# Substitutions in a minibinder against a Photobacterium EF-hand protein

The target was an EF-hand domain-containing protein from Photobacterium.

Target sequence: MAIYHDKFIEAKVVQQGKVSSGDIMGAFPLDLKRANEILKFYSVKNTGSIEYSDIEHLYKQTDSFRPLYHNCDPDEVIKAIGLLFK

Starting binder sequence: SNARRAAIIRAIFAYADYKTEEAIRREGLSGGDAERLRRSVRRIVATAIDLVVGEPDFESFVPNIYEQIDELTA

Predicted complex (target, then binder):
């Protein structure tokens, strides 16, 4: 798993309190199966920080959220990713 | 190699600085406005590099980073 996937997930969670497979597929050239694997792997690697919602079909930030990567500005990460992966 | 990667990164920032100064001259920016543009371009470029520098295909992203610099300084 590439670190930039994890940083994108954290940027979305910090900004919006949530992240979906649609967010992943919109930012990166990958399919739904891979997007779900990336999200699941992040949720396991950073246990307790995000939880899947069966109602909303996305991962939500929990009160226990702690980012794996520090000193990352969410706006700058999302902007850089949008330009790197057009 | 680490030496090749460092050389590429130095070239990217040299290009970013060149394009930033060109934009400053073109727009007639001075003082704080010029420094804000310098900081903004450097921060976005640094973020883009940091996102991909550890990847085996790092060099494949370099054209996109140059395009990003052109866009930021247009």
């Amino acid at each position: 798993m590439a670190i930039y996937h994890d940083k994108f997930i954290e940027a979305k969670v910090v900004q919006q309190g949530k992240v979906s497979s649609g967010d992943i597929m919109g930012a990166f050239p990958l399919d739904l199966k891979r997007a779900n694997e990336i999200l699941k792997f992040y949720s396991v690697k950073n246990t307790g920080s995000i939880e899947y919602s069966d109602i909303e079909h996305l991962y939500k930030q929990t009160d226990s959220f702690r980012p794996l990567y520090h000193n990352c500005d969410p706006d700058e990460v999302i902007k850089a990713i949008g330009l790197l992966f057009k | 190699s680490n030496a090749r990667r460092a050389a590429i990164i130095r070239a990217i920032f040299a290009y970013a600085d060149y394009k930033t100064e060109e934009a400053i001259r073109r727009e007639g920016l001075s003082g704080g406005d010029a420094e804000r543009l310098r900081r903004s371009v450097r921060r976005i470029v640094a973020t883009a590099i940091d996102l991909v520098v550890g990847e085996p295909d790092f060099e494949s992203f370099v054209p996109n980073i140059y395009e990003q610099i052109d866009e930021l300084t247009a």

All structures and binding effects here were computed, and none was measured experimentally.

## E55A

With the binder substitution E55A, predicted binding was weaker than for the starting design. E55, in a binder loop, had rested against target Y4, whereas alanine made no lasting contact. Glutamate's methylene groups can lie along an aromatic ring, and a lone methyl was probably too short to do so. The starting sequence remained the working design.

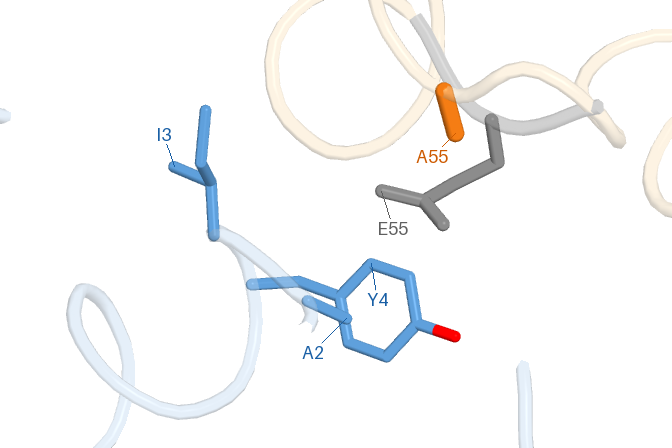
Binder E55A near target A2, I3 and Y4, with the old side chain in gray, the new one in orange and target residues in blue. In every panel, a dashed line is a polar contact in that particular model; the discussion ignores those that don't recur across predictions.

## G31E, F61Y and Q68Y

Together, G31E, F61Y and Q68Y were predicted to be neutral and were not kept. Loop position 31 stayed off the interface. In binder helix 3, Y61 preserved phenylalanine's contacts with target L84 and F85, while Y68 added target K79 and A80 to glutamine's contact with L83. Both rings seemed to be accommodated, though individual effects could have cancelled.

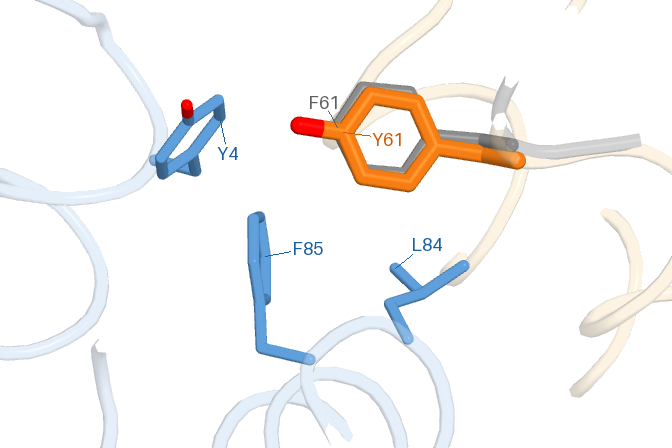
Binder F61Y beside target Y4, L84 and F85.

## I44Q

I44Q left predicted affinity about the same. In binder helix 2, isoleucine had leaned on target E76 and K79. Glutamine gave up E76 but stayed against K79 and hydrogen-bonded to it, perhaps trading nonpolar contact for a polar interaction of similar value. The working design kept I44.

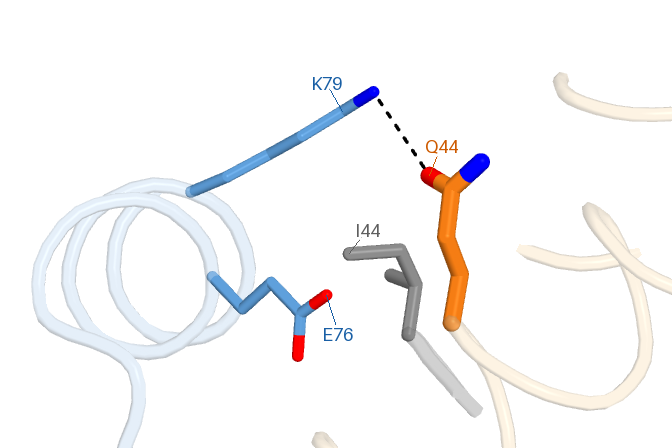
Binder I44Q with target E76 and K79.

## F61V

F61V was predicted to weaken binding and was dropped. The binder's phenylalanine had lain against target L84 and F85, but the valine mutant could not be placed reliably on the target. Valine is also hydrophobic, so the missing ingredient was plausibly the ring's size and reach.

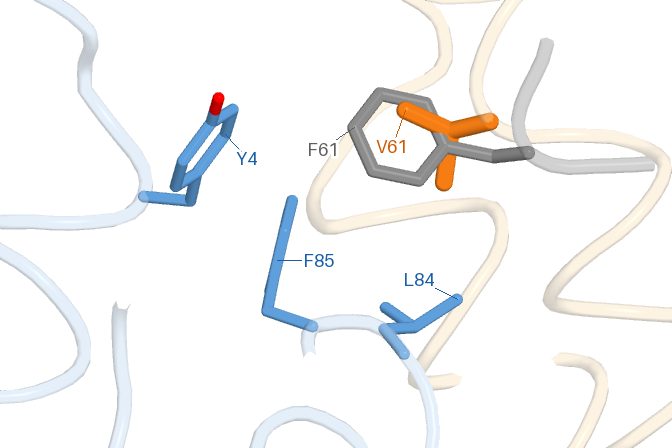
Binder F61V near target Y4, L84 and F85.

## E55S

Predicted binding was weaker with E55S, so glutamate stayed. Like alanine, serine at this binder loop position lost the contact with target Y4. A hydroxyl did not make up for the shortening, which supported the idea that length mattered here.

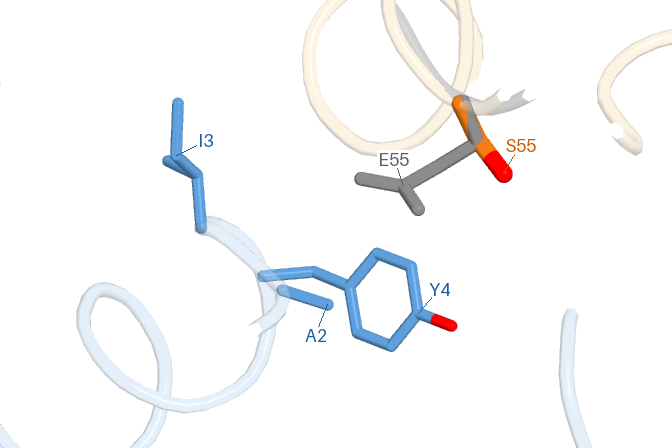
Binder E55S near target A2, I3 and Y4.

## F61T

F61T was predicted to be strongly deleterious and was discarded. Again, no trustworthy complex emerged. Threonine is shaped like valine but more polar, which would make it an even poorer stand-in for the binder's ring against the greasy target residues L84 and F85.

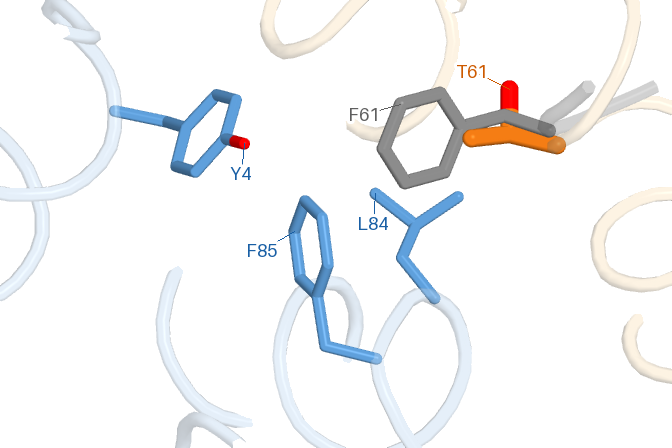
Binder F61T near target Y4, L84 and F85.

## L72Y

For L72Y, predicted binding was essentially unchanged. Leucine, near the end of binder helix 3, had only grazed target K79, and tyrosine settled against it more fully. Extra contact with a flexible lysine was apparently worth little, and the working design retained L72.

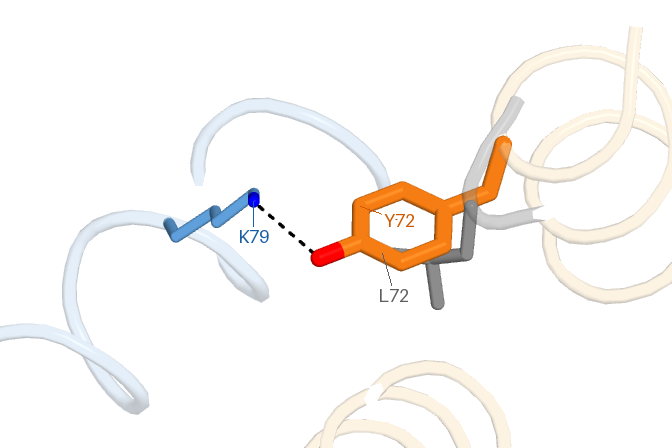
Binder L72Y beside target K79.

## I44L

I44L was predicted to strengthen binding. Leucine preserved the binder's contacts with target E76 and K79 and also reached A80. It branches farther from the backbone than isoleucine and is more at home in a helix, and either property could have helped. This mutant became the working design.

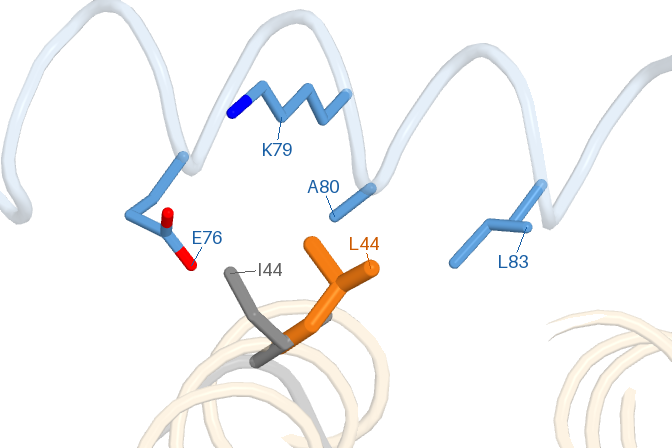
Binder I44L with target E76, K79, A80 and L83.

## A48F

With A48F, predicted affinity was much higher, and the substitution was carried forward. Alanine in binder helix 2 had touched only target L84, while phenylalanine spread over A80, L83 and L84. Covering this nonpolar patch was the likely benefit.

The surroundings shifted too. Binder L51, F61 and I65 lost contact with target L84. Binder D50 gained a backbone hydrogen bond to target K7 and a contact with C72, and binder E55 hydrogen-bonded to the backbone of target I3.

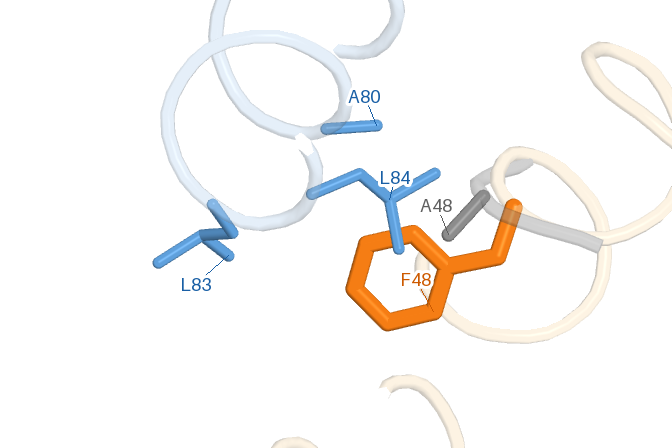
Binder A48F with target A80, L83 and L84.

## R43Y, F48K and L51F

The combination of R43Y, F48K and L51F was expected to hurt badly and was rejected. In binder helix 2, R43 had touched target E76, F48 had covered A80, L83 and L84, and L51 had nestled among Y4, K7, A80 and I81. The mutant's binding mode was too uncertain to read. A charge on the nonpolar patch and crowding at position 51 were both plausible causes, but neither was isolated.

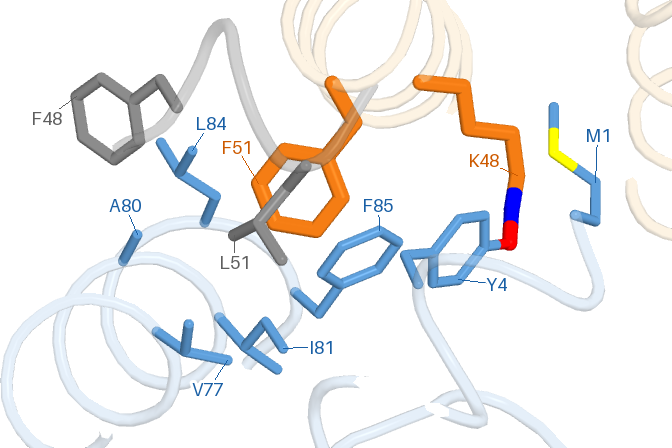
Binder L51F and F48K near target Y4, V77, A80, I81, L84 and F85.

## Q68M

Q68M made predicted binding much weaker, and the working design kept glutamine. Methionine in binder helix 3 touched target L83, just as glutamine had. Elsewhere, binder L44 lost target L83, and binder T47 lost C72 and A80 while gaining a hydrogen bond to E76. These shifts did not clearly explain so large a drop, although binder F48 already lay on L83 and may have left methionine little room.

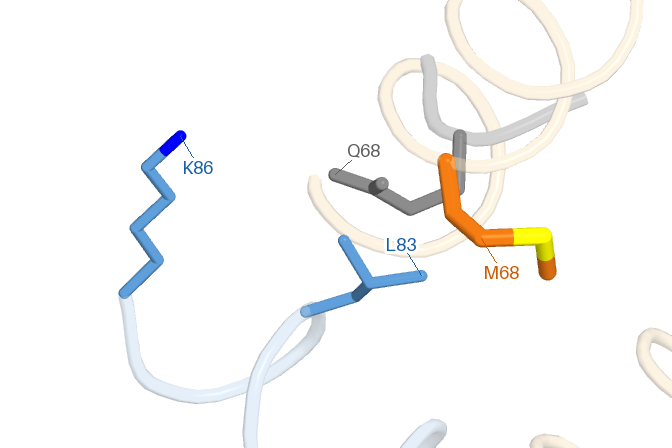
Binder Q68M beside target L83 and K86.

## R43W, D50Q and L51A

Predicted affinity was far lower for the mutant carrying R43W, D50Q and L51A, which was set aside. No dependable arrangement of the complex was found. Binder R43 lost the charge that suited target E76, D50Q removed the charge behind the salt bridge to target K7, and L51A cut away most of the side chain that had met target Y4 and I81. Any of these could have contributed.

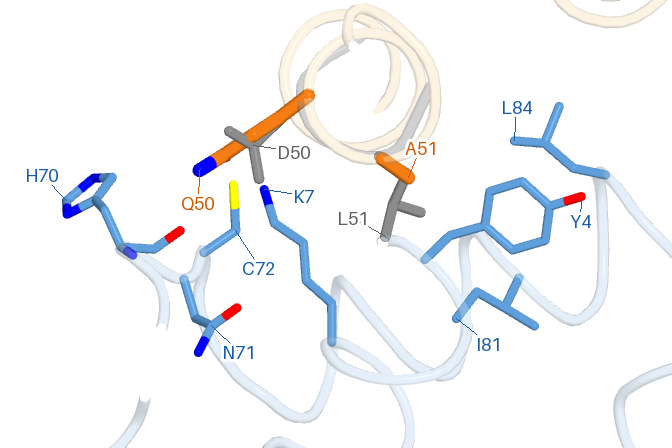
Binder L51A and D50Q, laid onto the earlier design's pose, near target Y4, K7, C72, I81 and L84.

## L44P, L51F and E71N

L44P, L51F and E71N were jointly predicted to be highly deleterious, and none was kept. The mutant's position on the target was unresolved. Proline could have distorted binder helix 2 where L44 had met target K79, A80 and L83, and asparagine could not reproduce binder E71's salt bridge to target K86. L51F again came with other substitutions, leaving its own effect unknown.

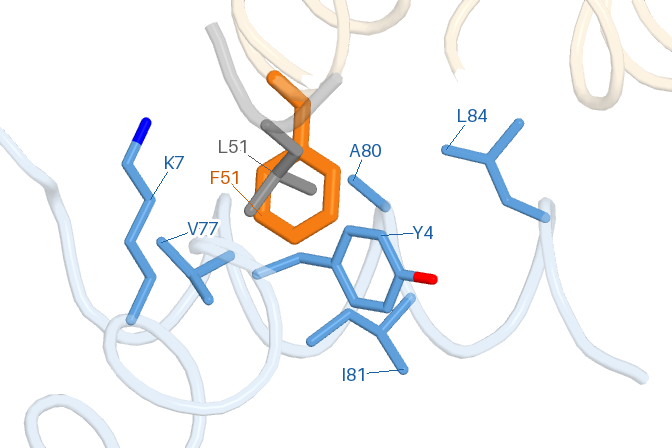
Binder L51F near target Y4, K7, V77, A80, I81 and L84.

## L44V, E55G and Q68R

Combining L44V, E55G and Q68R was predicted to weaken binding greatly, so the working design stood. Binder V44 fell short of target K79, A80 and L83, and G55 lost glutamate's contacts with target A2, I3 and Y4. Binder R68 still touched target L83 but brought a positive charge close to K86. Binder T47 also came away from target C72, E76 and V77. Lost contact and charge repulsion may both have played a part.

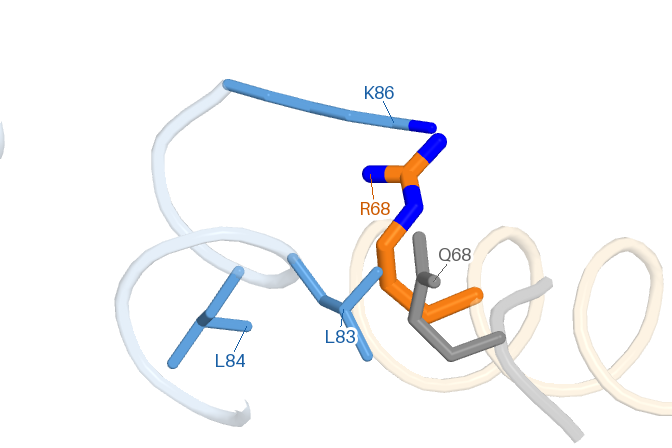
Binder Q68R with target L83, L84 and K86.

## T47V, F48G and Q68M

With T47V, F48G and Q68M together, predicted binding was stronger, and all three entered the working design. Binder V47 met the same target residues as threonine (C72, E76, V77 and A80), with a methyl replacing the hydroxyl on this largely nonpolar surface. G48 merely brushed target A80 and L84, but binder M68 now extended across A80, L83 and L84, the patch F48 had occupied.

Removing the ring seemingly let methionine take over from helix 3, though the gain could not be assigned to one substitution.

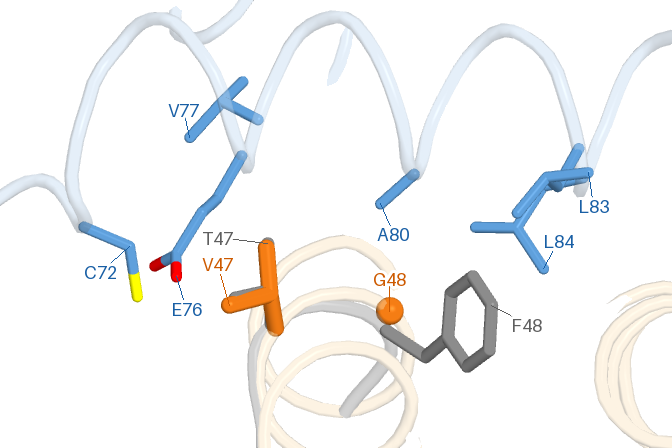
Binder T47V and F48G with target C72, E76, V77, A80, L83 and L84.

## E67L

E67L was predicted to be neutral. Glutamate in binder helix 3 had made only glancing contact with target K86, and leucine made no persistent contact at all. The charge here seemed to contribute little, and the substitution was not adopted.

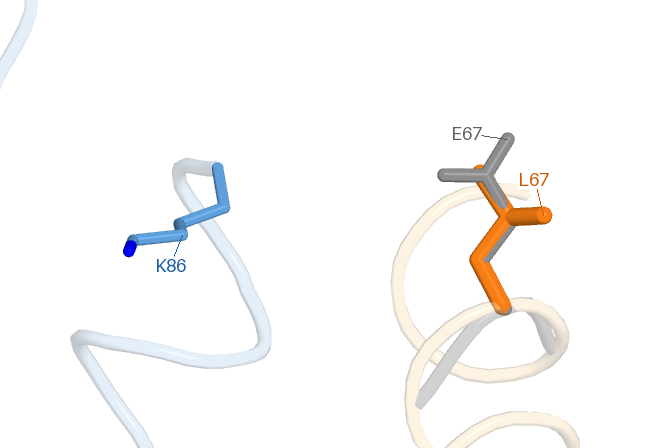
Binder E67L near target K86.

## E67S

Predicted affinity hardly moved with E67S, and E67 was retained. The binder's serine formed a hydrogen bond to target K86, which glutamate had only skimmed. At the rim of an interface water competes for such bonds, which may be why it brought no benefit.

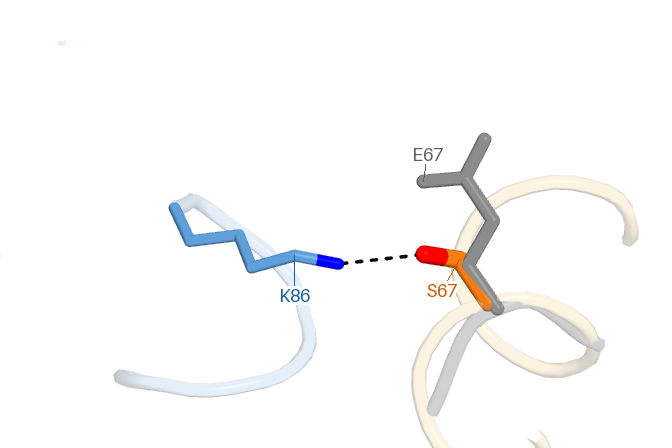
Binder E67S beside target K86.

## D50E, F61E and L72Y

The mutant with D50E, F61E and L72Y had much weaker predicted binding and was not kept. Binder E50 preserved the salt bridge to target K7 and the contact with C72, but lost the backbone hydrogen bond to K7. E61 scarcely reached target Y4 and F85, where phenylalanine had sat, and Y72 loosened leucine's contact with target L83. Given the earlier results at position 61, losing that ring was the leading suspect, though it was not tested alone here.

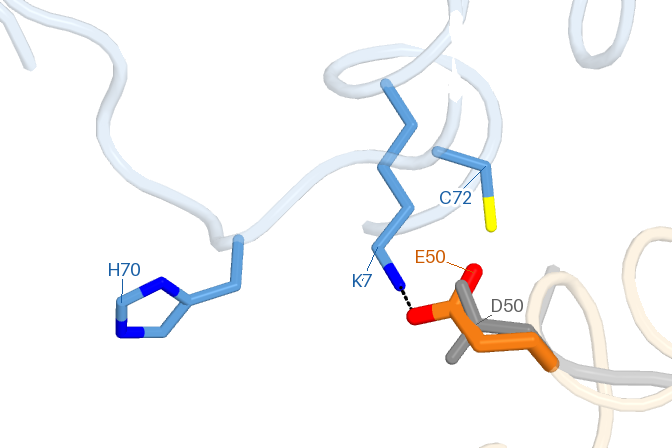
Binder D50E with target K7, H70 and C72.

## G48F

G48F was expected to hurt substantially, and glycine stayed. The binder's phenylalanine once more covered target A80, L83 and L84, which glycine had left largely free, but binder M68 lost A80 and L84, and binder N64 no longer lay against L84. Along with the Q68M single mutant, this suggested that F48 and M68 competed for one patch. The ring that had been predicted to help beside Q68 was a liability in this background.

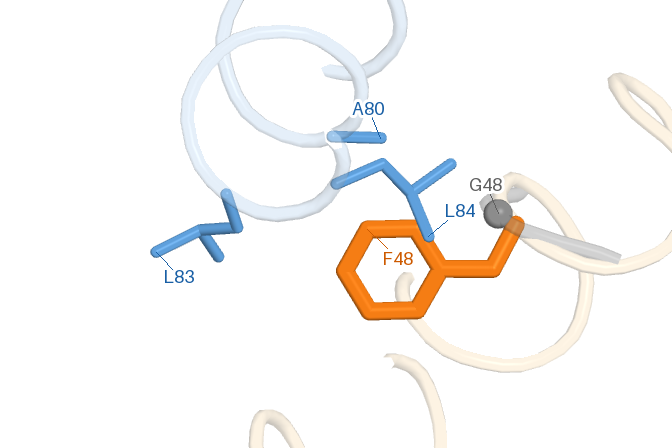
Binder G48F with target A80, L83 and L84.

## The resulting design and what the target favors

The best design overall carried I44L, T47V, A48G and Q68M relative to the start. Its predicted binding was much stronger, and its interface was modelled with confidence.

Final binder sequence: SNARRAAIIRAIFAYADYKTEEAIRREGLSGGDAERLRRSVRRLVAVGIDLVVGEPDFESFVPNIYEMIDELTA

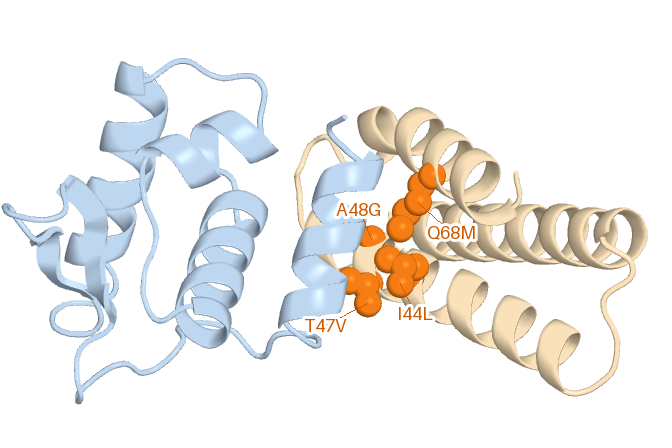
The whole final complex, with the target in pale blue, the binder in pale orange and side chains that differ from the start as orange spheres.

The predictions favored a single large hydrophobic side chain on target A80, L83 and L84. Binder F48 served when paired with Q68, and M68 served in the best design, alongside G48 and V47. Around this patch, leucine was preferred at binder position 44, against target K79 and A80, and V47 fitted against target C72, E76, V77 and A80. Binder L51 lay against target Y4, K7 and I81, though it was never varied alone.

The predictions also favored an aromatic ring at binder position 61, beside target Y4 and F85, and the long glutamate at 55, reaching target A2, I3 and Y4. The best design had salt bridges from binder R43, D50 and E71 to target E76, K7 and K86, respectively, but their separate worth was untested. Added contacts at binder positions 67 and 72 made little predicted difference.

The clearest things to avoid, by these predictions, were shortening binder E55, replacing the ring at 61 with a small side chain, and combining F48 with M68.